# Nanobody edits at the surface of a Metallosphaera PilT domain protein

A lone tryptophan marks the binding site on the target, a PilT protein domain protein from Metallosphaera. It sits on a helix between a glutamate and a lysine, and the wider site includes a cluster of acidic residues and a loop bearing another lysine. The binder is a 121-residue nanobody (VHH).

Target sequence, possibly a single domain of the protein: MRVLLDTSFVLPVLGVEVKGTESSLERLSSHEVFFSEISMLEALWVLKKMSKSGTRVDMKRVKEGLLSLSGFKRVKTPLRVFYLARLNQDRHRDMIDLTLYFTALSLNMKFLTLDKELERIDDKGVIIHDLPP

Starting nanobody: QVQLVESGGRLVQTGGSLRLSCAASGDTFGGLYAGWFRQAPGKEREFVAAIRVTTGSTYYADSVAGRFTISRDNAKNTVALQMNSLKPEDTAIYYCAATLGDPRSTDPDYWGQGTQVTVSS

Predicted structure:
Amino acid sequence: MRVLLDTSFVLPVLGVEVKGTESSLERLSSHEVFFSEISMLEALWVLKKMSKSGTRVDMKRVKEGLLSLSGFKRVKTPLRVFYLARLNQDRHRDMIDLTLYFTALSLNMKFLTLDKELERIDDKGVIIHDLPP
Amino acid sequence: QVQLVESGGRLVQTGGSLRLSCAASGDTFGGLYAGWFRQAPGKEREFVAAIRVTTGSTYYADSVAGRFTISRDNAKNTVALQMNSLKPEDTAIYYCAATLGDPRSTDPDYWGQGTQVTVSS
């Protein structure tokens, strides 16, 4: 399966535990896994906020996770996707979600996310919440 | 490690307004989503509102949409819930929550201790 990761699934690859991702993380190697620099930037921002909140972030594990991400495929969001995301803001408010959703749709991928809000616009069955065995 | 502390709960009359605040320990929230849940006596804890802290996007339960507004103050590391047009049905303990996962899940990474809101007829 061709799978685009959202931020909640990028974070555990970088060594940050996220509830509800555990079974999917064990199955990533059985799939063609993609990530976006959009999610990577959001993950880095989350890591910054975690360090400021007093949560210990293990930078050795982050470094190892970045090397692991280099083994996955990086997507280039088609420019028309940014237009599609803007057009659909009345259906869903979050531009990162919309951009990643339409990236996955445009590139014939599934979008792996824990957030169920996008199901309201997912006519094409792009959203998944877990990887199958 | 992260502690969330709610404040602002009190008794108000039907139709009144109230502002709840949630402060996180340290300099900032350590989640991807911050939000509010509530629990009335004898009922399950239910989702009220959430904000994605990176984008500012907001999400609301249908029962509060149009009446409640969630906002964040990054400088003060707080999240607020402005509650307008309050009804007796809004009477509950309101809990702040933070998570890296599903903002509507009742198993977030962190809970606050809760603040009581009581709306009298």

All structures and binding outcomes here come from a structure prediction model, and none is measured experimentally. Residues are numbered sequentially along each chain, not by an antibody scheme. Each trial edits the best design so far, called the parent, and is compared with it.

At the start, the binder's CDR1 lies along the helix carrying target Glu42, Trp45, Lys49 and Lys52. CDR2 faces the acidic cluster of target Glu42, Asp94 and Asp97, while CDR3 reaches from target Lys19 to Glu117.

## The acidic cluster and the Lys19 loop

Trial 1 makes the CDR2 edits Arg52→Asn and Thr58→Trp, and predicted affinity decreases sharply. In the parent, binder Arg52 forms salt bridges with target Glu42, Asp94 and Asp97, whereas Thr58 only grazes target Arg93. The variant cannot be placed reliably on the target. A short, neutral asparagine probably leaves the acids without a counter-charge, although the bulky tryptophan may also contribute.

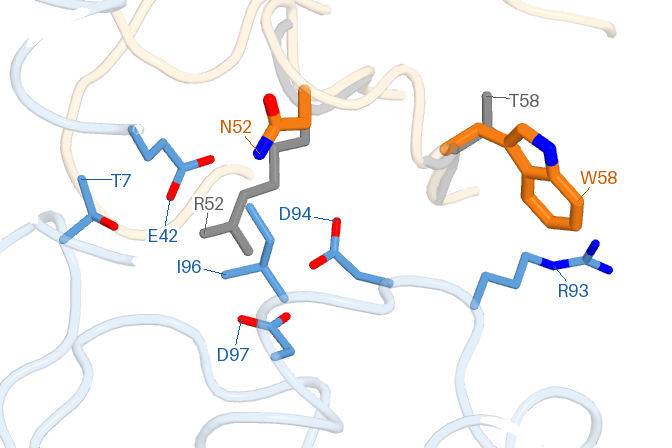
Arg52→Asn and Thr58→Trp overlaid on the parent's pose near target Glu42, Arg93, Asp94 and Asp97, with old side chains in gray, new ones in orange and target residues in blue. These views use one predicted model apiece and draw its polar contacts as dashes; only those that persist from model to model count as bonds in the text.

Trial 2 pairs Arg52→His in CDR2 with Arg104→Asn in CDR3, giving a far poorer predicted binder. Binder Arg104 pairs with target Glu117 in the parent, so both edits remove an arginine from an acidic partner. No dependable complex emerges. Histidine is shorter than arginine and mostly uncharged at neutral pH, which may make it a poor substitute, but the effects of the edits cannot be separated.

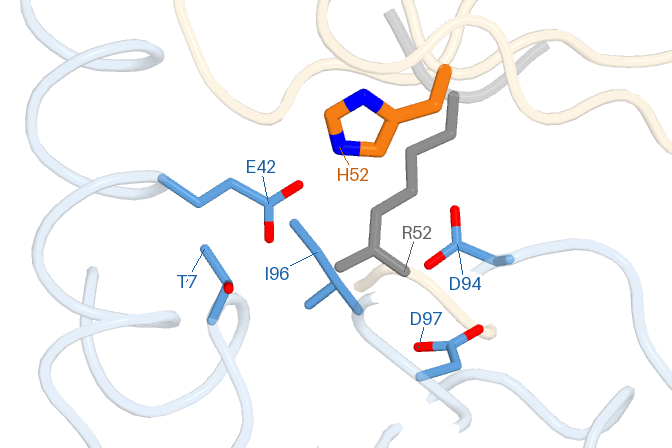
Arg52→His overlaid on the parent's pose, with target Glu42, Asp94 and Asp97.

In trial 3, Gly101→His and Asp107→Trp, both in CDR3, are together predicted to be severely damaging. The parent's Gly101 lies just within reach of target Ser8, Val18 and Leu114, and its Asp107 makes a salt bridge with target Lys19. The variant's position is too uncertain to read contacts from. Crowding at the former glycine and loss of the charge pair are both plausible causes.

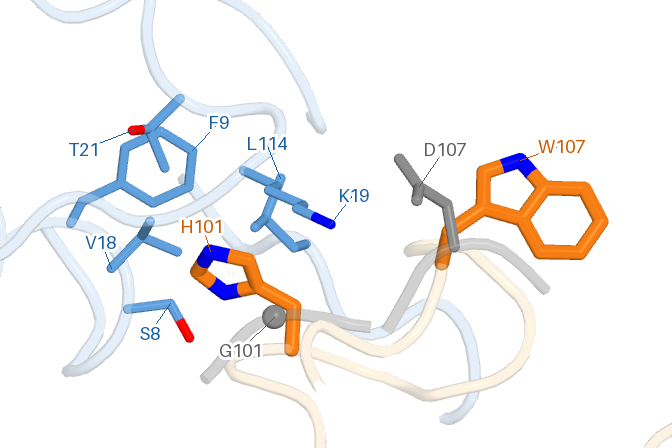
Gly101→His and Asp107→Trp overlaid on the parent's pose, with target Ser8, Val18, Lys19 and Leu114.

Trial 4 combines Asp27→Leu in CDR1 with Arg52→Phe, and predicted affinity is much lower. The parent's Asp27 rests against target Lys52, and their backbones share a hydrogen bond that a leucine could in principle keep. Phenylalanine, however, cannot replace the salt bridges of binder Arg52. Again there is no reliable placement, a recurring result that suggests position 52 needs its charge, though each loss of that charge comes with a second edit. The starting design remains the parent.

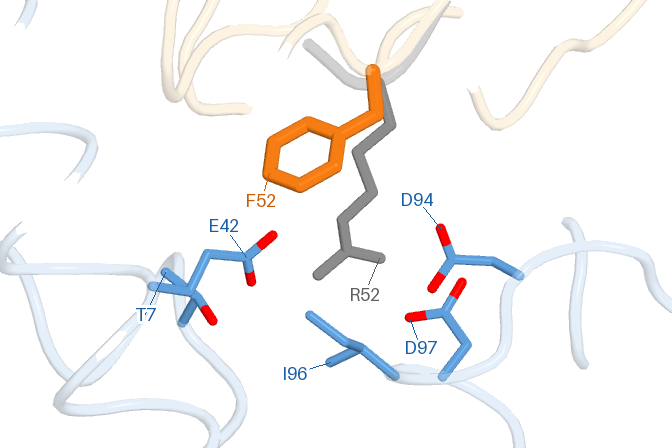
Arg52→Phe overlaid on the parent's pose, with target Glu42, Asp94, Ile96 and Asp97.

## Around Trp45 and Glu42

With Gly31→Ser in CDR1 and Val53→Glu in CDR2, trial 5 increases predicted affinity. Neither original residue has a lasting contact with the target. Binder Glu53 now lies against target Trp45 and forms a salt bridge with Lys49, while binder Ser31 brushes target Trp45, Val46 and Lys49. Glutamate seems suited to this helix, offering methylene groups to the ring and a carboxylate to the lysine, but its share of the gain is not isolated. The gain comes even though binder Arg72 is now near the like charge of target Lys49. Both edits are carried forward.

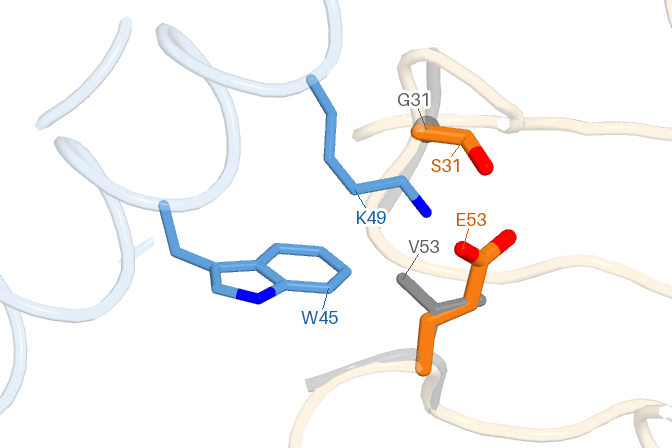
Val53→Glu and Gly31→Ser, with target Trp45 and Lys49.

Trial 6 makes Arg52→Lys alone, and the variant is expected to be a weaker binder. Lysine keeps the salt bridges to target Glu42, Asp94 and Asp97 but loses the packing against Ile96, and binder Glu53 comes away from target Trp45. Shape therefore appears to matter as well as charge: arginine's flat guanidinium group may fill this site more fully. The parent keeps Arg52.

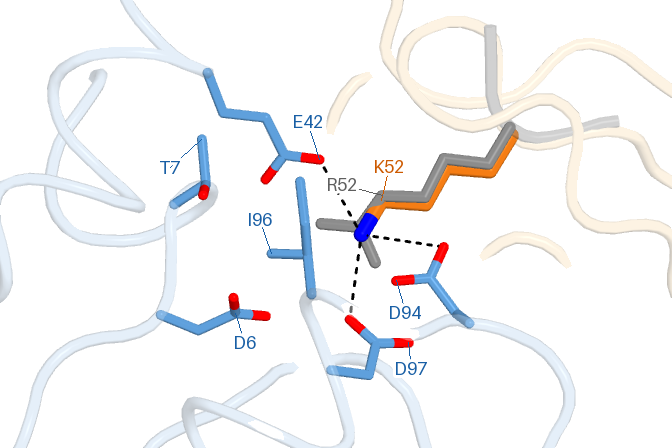
Arg52→Lys, with target Glu42, Asp94, Ile96 and Asp97.

## The Asp115–Glu117 patch and the CDR1 margin

Trial 7 introduces Asp102→Leu and Arg104→Tyr into CDR3, and predicted affinity decreases. Binder Leu102 packs against target Leu114, which the aspartate only skims. Binder Tyr104 hydrogen-bonds to target Asp115 and lies against Asp115 and Glu117, but the salt bridge to Glu117 is gone. CDR1 also gains contacts with target Val46 and the Lys49 backbone. The added contacts may fail to repay the lost charge pair, and neither edit is kept.

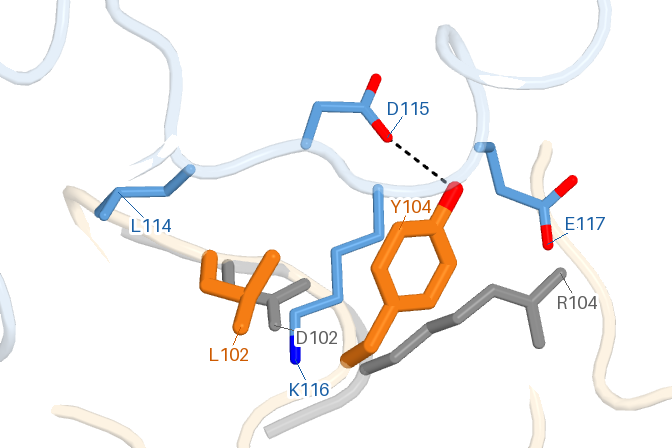
Arg104→Tyr and Asp102→Leu, with target Leu114, Asp115 and Glu117.

The CDR2 edit Tyr59→Trp in trial 8 is predicted to be tolerated, with no clear gain or loss. Tyrosine rests on target Glu117, and the larger ring extends to target His92 and Asp94 as well, while binder Leu32 picks up target Thr7. More aromatic surface seems to offer little on this polar patch, and the parent stands.

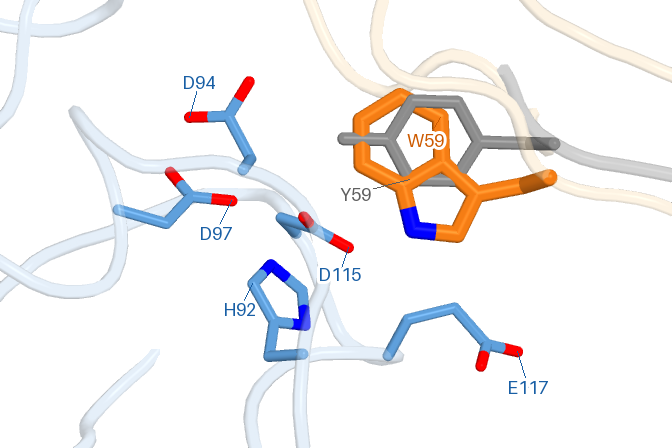
Tyr59→Trp, with target His92, Asp94 and Glu117.

Trial 9, Phe29→Leu in CDR1, leaves predicted affinity about the same. Phenylalanine makes only glancing contact with target Lys49, and leucine has no persistent partner on the target. The position apparently adds little to the interface, and the edit is not retained.

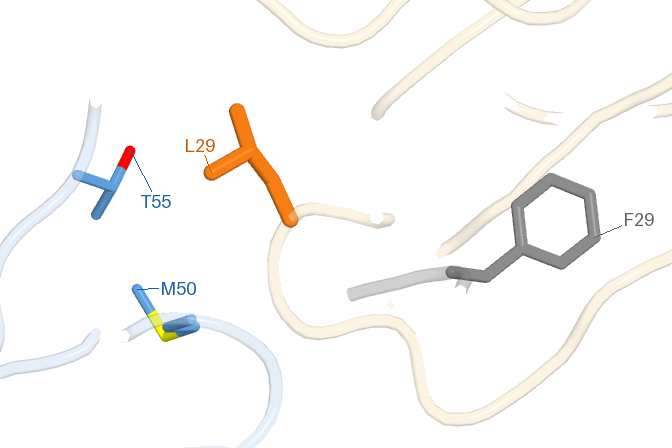
Phe29→Leu with the parent overlaid on the new pose, near target Met50 and Thr55.

In trial 10, Tyr59→Arg yields a better predicted binder. Arginine preserves the packing against target Glu117 and adds salt bridges with target Asp97, Asp115 and Glu117. Elsewhere, binder Leu32 gains target Thr7 and Val46, and binder Ser57 meets target Arg93. Set beside the neutral result for tryptophan, this single edit suggests that the patch rewards positive charge more than size. Arg59 joins the parent.

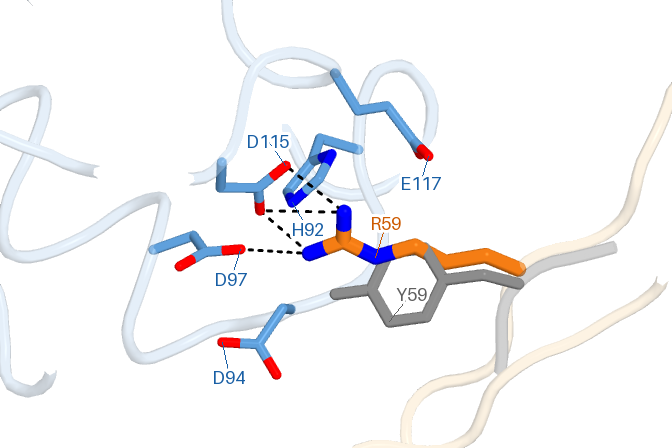
Tyr59→Arg, with target Asp97, Asp115 and Glu117.

## From the acidic cluster to Ser8 and Lys19

Trial 11 combines Arg52→Lys with Tyr110→His in CDR3, and predicted affinity is essentially unchanged. Lysine again holds the salt bridges to the acidic cluster and gives up target Ile96, while binder Leu32 loses target Thr7. Neither residue at binder position 110 engages the target steadily. The parent's new Arg59 may cushion the loss seen in trial 6, or His110 may offset it indirectly. The parent does not change.

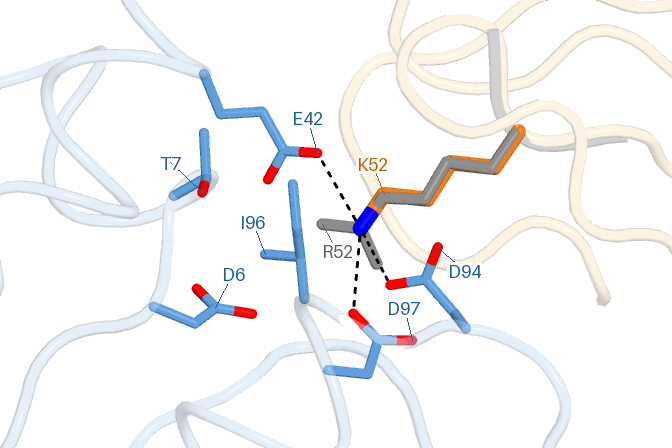
Arg52→Lys, with target Asp6, Glu42, Asp94, Ile96 and Asp97.

After the CDR3 edits Gly101→Ala and Pro108→Tyr in trial 12, predicted affinity is lower. Alanine keeps glycine's faint contacts with target Ser8, Val18 and Leu114 and also brushes Lys19. The backbone of binder Pro108 hydrogen-bonds to target Lys19, whereas tyrosine merely grazes it. Proline's rigid ring may hold the backbone in place for that bond, although a cost from alanine cannot be excluded. Both edits are dropped.

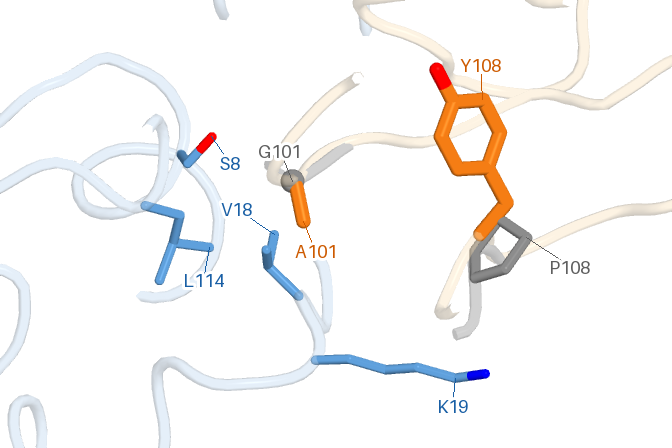
Gly101→Ala and Pro108→Tyr, with target Ser8, Val18, Lys19 and Leu114.

## The Thr7–Val46 surface and the surrounding contacts

Trial 13 makes Leu32→His in CDR1 along with Tyr110→His, and the result is expected to be a stronger binder. Like leucine, binder His32 sits against target Thr7, Glu42 and Val46, though it no longer reaches Leu11. Binder His110 still has no stable target contact. CDR1 engages the helix more closely: binder Asp27 gains a backbone hydrogen bond with target Lys52, and binder Thr28 bonds to the backbone of target Lys49 and packs against Lys52.

In exchange, the salt bridges from binder Glu53 to target Lys49 and from binder Arg59 to target Glu117 lapse, as does the contact of binder Ser57 with target Arg93. A compact polar ring may suit the partly polar surface facing position 32, but an indirect effect of His110 remains possible. Both edits pass into the parent.

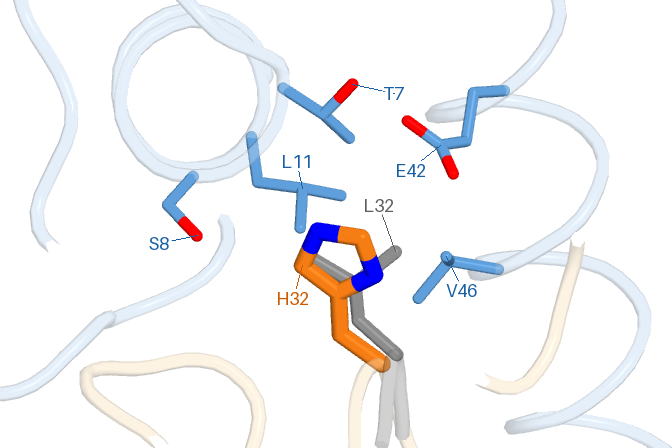
Leu32→His, with target Thr7, Leu11, Glu42 and Val46.

Trial 14 applies the reversions His32→Leu and Arg59→Tyr, which together are predicted to be damaging. Leucine keeps target Glu42 and Val46 but not Thr7, and tyrosine keeps target Glu117 but forfeits the salt bridges to Asp115 and Asp97. Binder Asp62, Leu100 and Pro103 lose target Arg120, Met50 and Asp115, respectively, although binder Glu53 regains target Lys49. The result agrees with trials 10 and 13, and His32 and Arg59 stay.

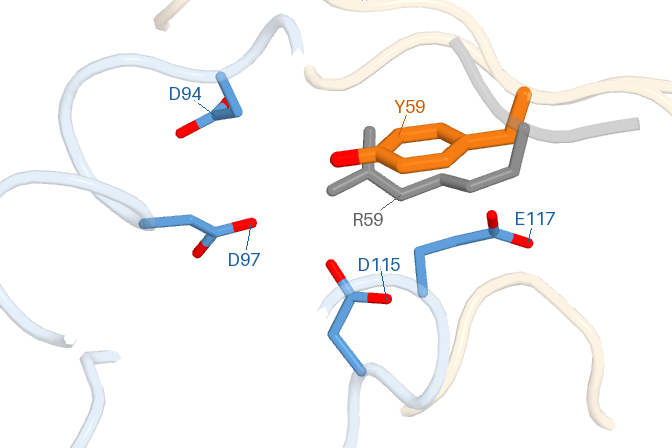
Arg59→Tyr, with target Asp97, Asp115 and Glu117.

In trial 15, Gly30→Glu in CDR1 and Ser57→Gly in CDR2 give a much poorer predicted binder. Where glycine makes only light contact, binder Glu30 packs against target Met50 and Ser53 and hydrogen-bonds to target Ser53 and Thr55. Binder Gly57, however, loses serine's hydrogen bond and packing with target Asp94. Binder Thr55 also stops packing there, binder His32 loses target Val46, and binder Asp27 loses its backbone bond to target Lys52. A loosened hold on Asp94, a disturbed CDR1, or both could explain the result, and the edits are discarded.

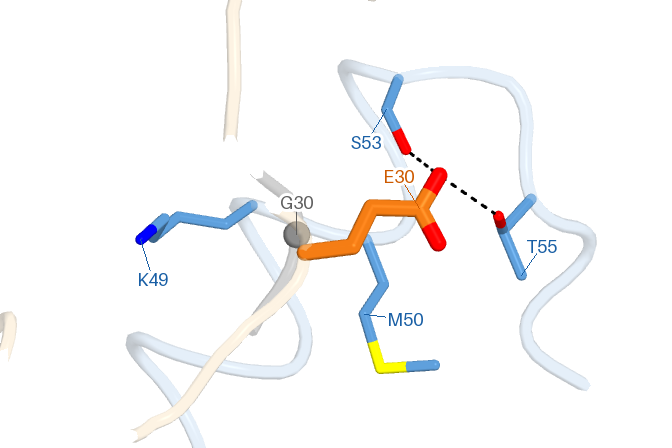
Gly30→Glu, with target Lys49, Met50, Ser53 and Thr55.

Trial 16 brings together Asp102→Leu and Asp107→Trp in CDR3, and predicted affinity decreases steeply. The parent's Asp102 hardly reaches target Leu114, while its Asp107 is salt-bridged to target Lys19. The variant has no trustworthy pose. Because Leu102 allows a defined complex in trial 7 and neither Trp107 variant yields one, the edit at 107 is the likelier cause, though it is never tested alone. The parent is retained.

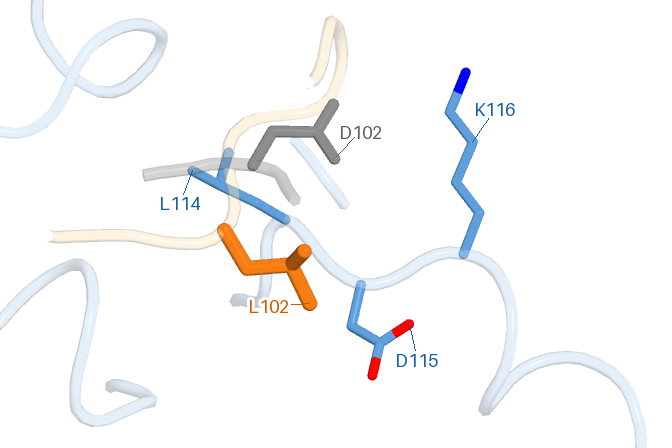
Asp102→Leu, with target Leu114, Asp115 and Lys116.

Trial 17 makes Gly30→Ser and His32→Tyr in CDR1, and the variant is expected to be a far weaker binder. Serine loses glycine's light contacts with the helix. Tyrosine keeps histidine's packing partners and adds a hydrogen bond to target Glu42, but the nanobody shifts, and binder Asp27 and Thr28 lose their hydrogen bonds to the target backbone. The longer ring may displace the loop, or position 30 may need glycine's flexibility, which would also fit trial 15. Neither edit is adopted.

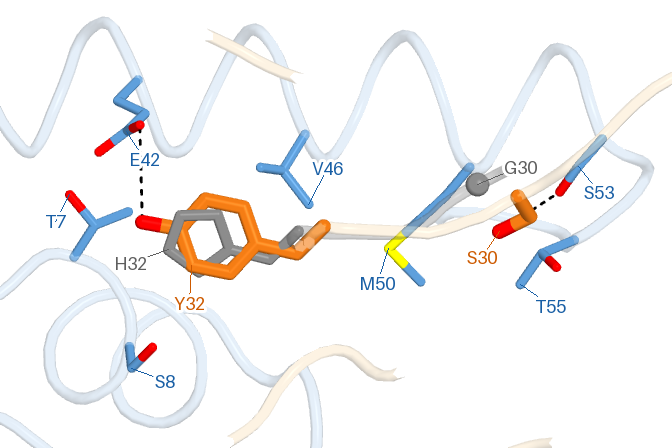
His32→Tyr and Gly30→Ser, with target Thr7, Glu42, Val46, Met50 and Ser53.

## The interface as a whole

The best design overall comes from trial 13. It carries Gly31→Ser, Leu32→His, Val53→Glu, Tyr59→Arg and Tyr110→His. Its predicted affinity is far higher than that of the starting nanobody, and its interface is modelled with confidence.

Final nanobody: QVQLVESGGRLVQTGGSLRLSCAASGDTFGSHYAGWFRQAPGKEREFVAAIRETTGSTRYADSVAGRFTISRDNAKNTVALQMNSLKPEDTAIYYCAATLGDPRSTDPDHWGQGTQVTVSS

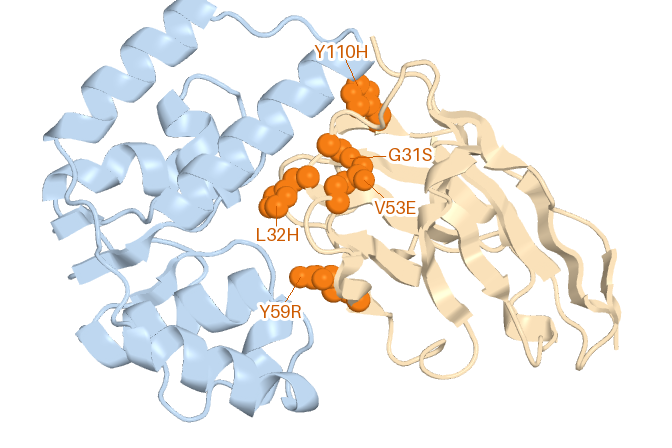
The final complex, with the target in pale blue, the binder in pale orange and side chains that differ from the start as orange spheres.

The predictions chiefly favor long, positively charged side chains facing the target's acids. Binder Arg52 bridges to target Asp6, Glu42, Asp94 and Asp97, binder Arg59 to target Asp97 and Asp115, and binder Arg104 to target Glu117. Lysine at 52 is at best tolerated, and arginine is preferred to an aromatic ring at 59. Hydroxyl groups complete the network, with binder Tyr33 bonding to target Asp115, binder Thr54 to target Glu42, and binder Thr55 and Ser57 to target Asp94.

Along the target's Trp45 helix, the favored binder combines Ser31 and Glu53 with a compact His32 and a flexible Gly30, while Asp27 and Thr28 bond to the helix backbone. At target Lys19, it keeps the negative charge of Asp107 and the backbone bond of Pro108. These preferences rest on paired edits and are less certain individually.

The predictions argue against neutral residues at binder position 52, bulky aromatics at 107 or 108, and edits that cost CDR1 its backbone hydrogen bonds. On this target they favor matched charges and preserved hydrogen bonds over added contact surface alone.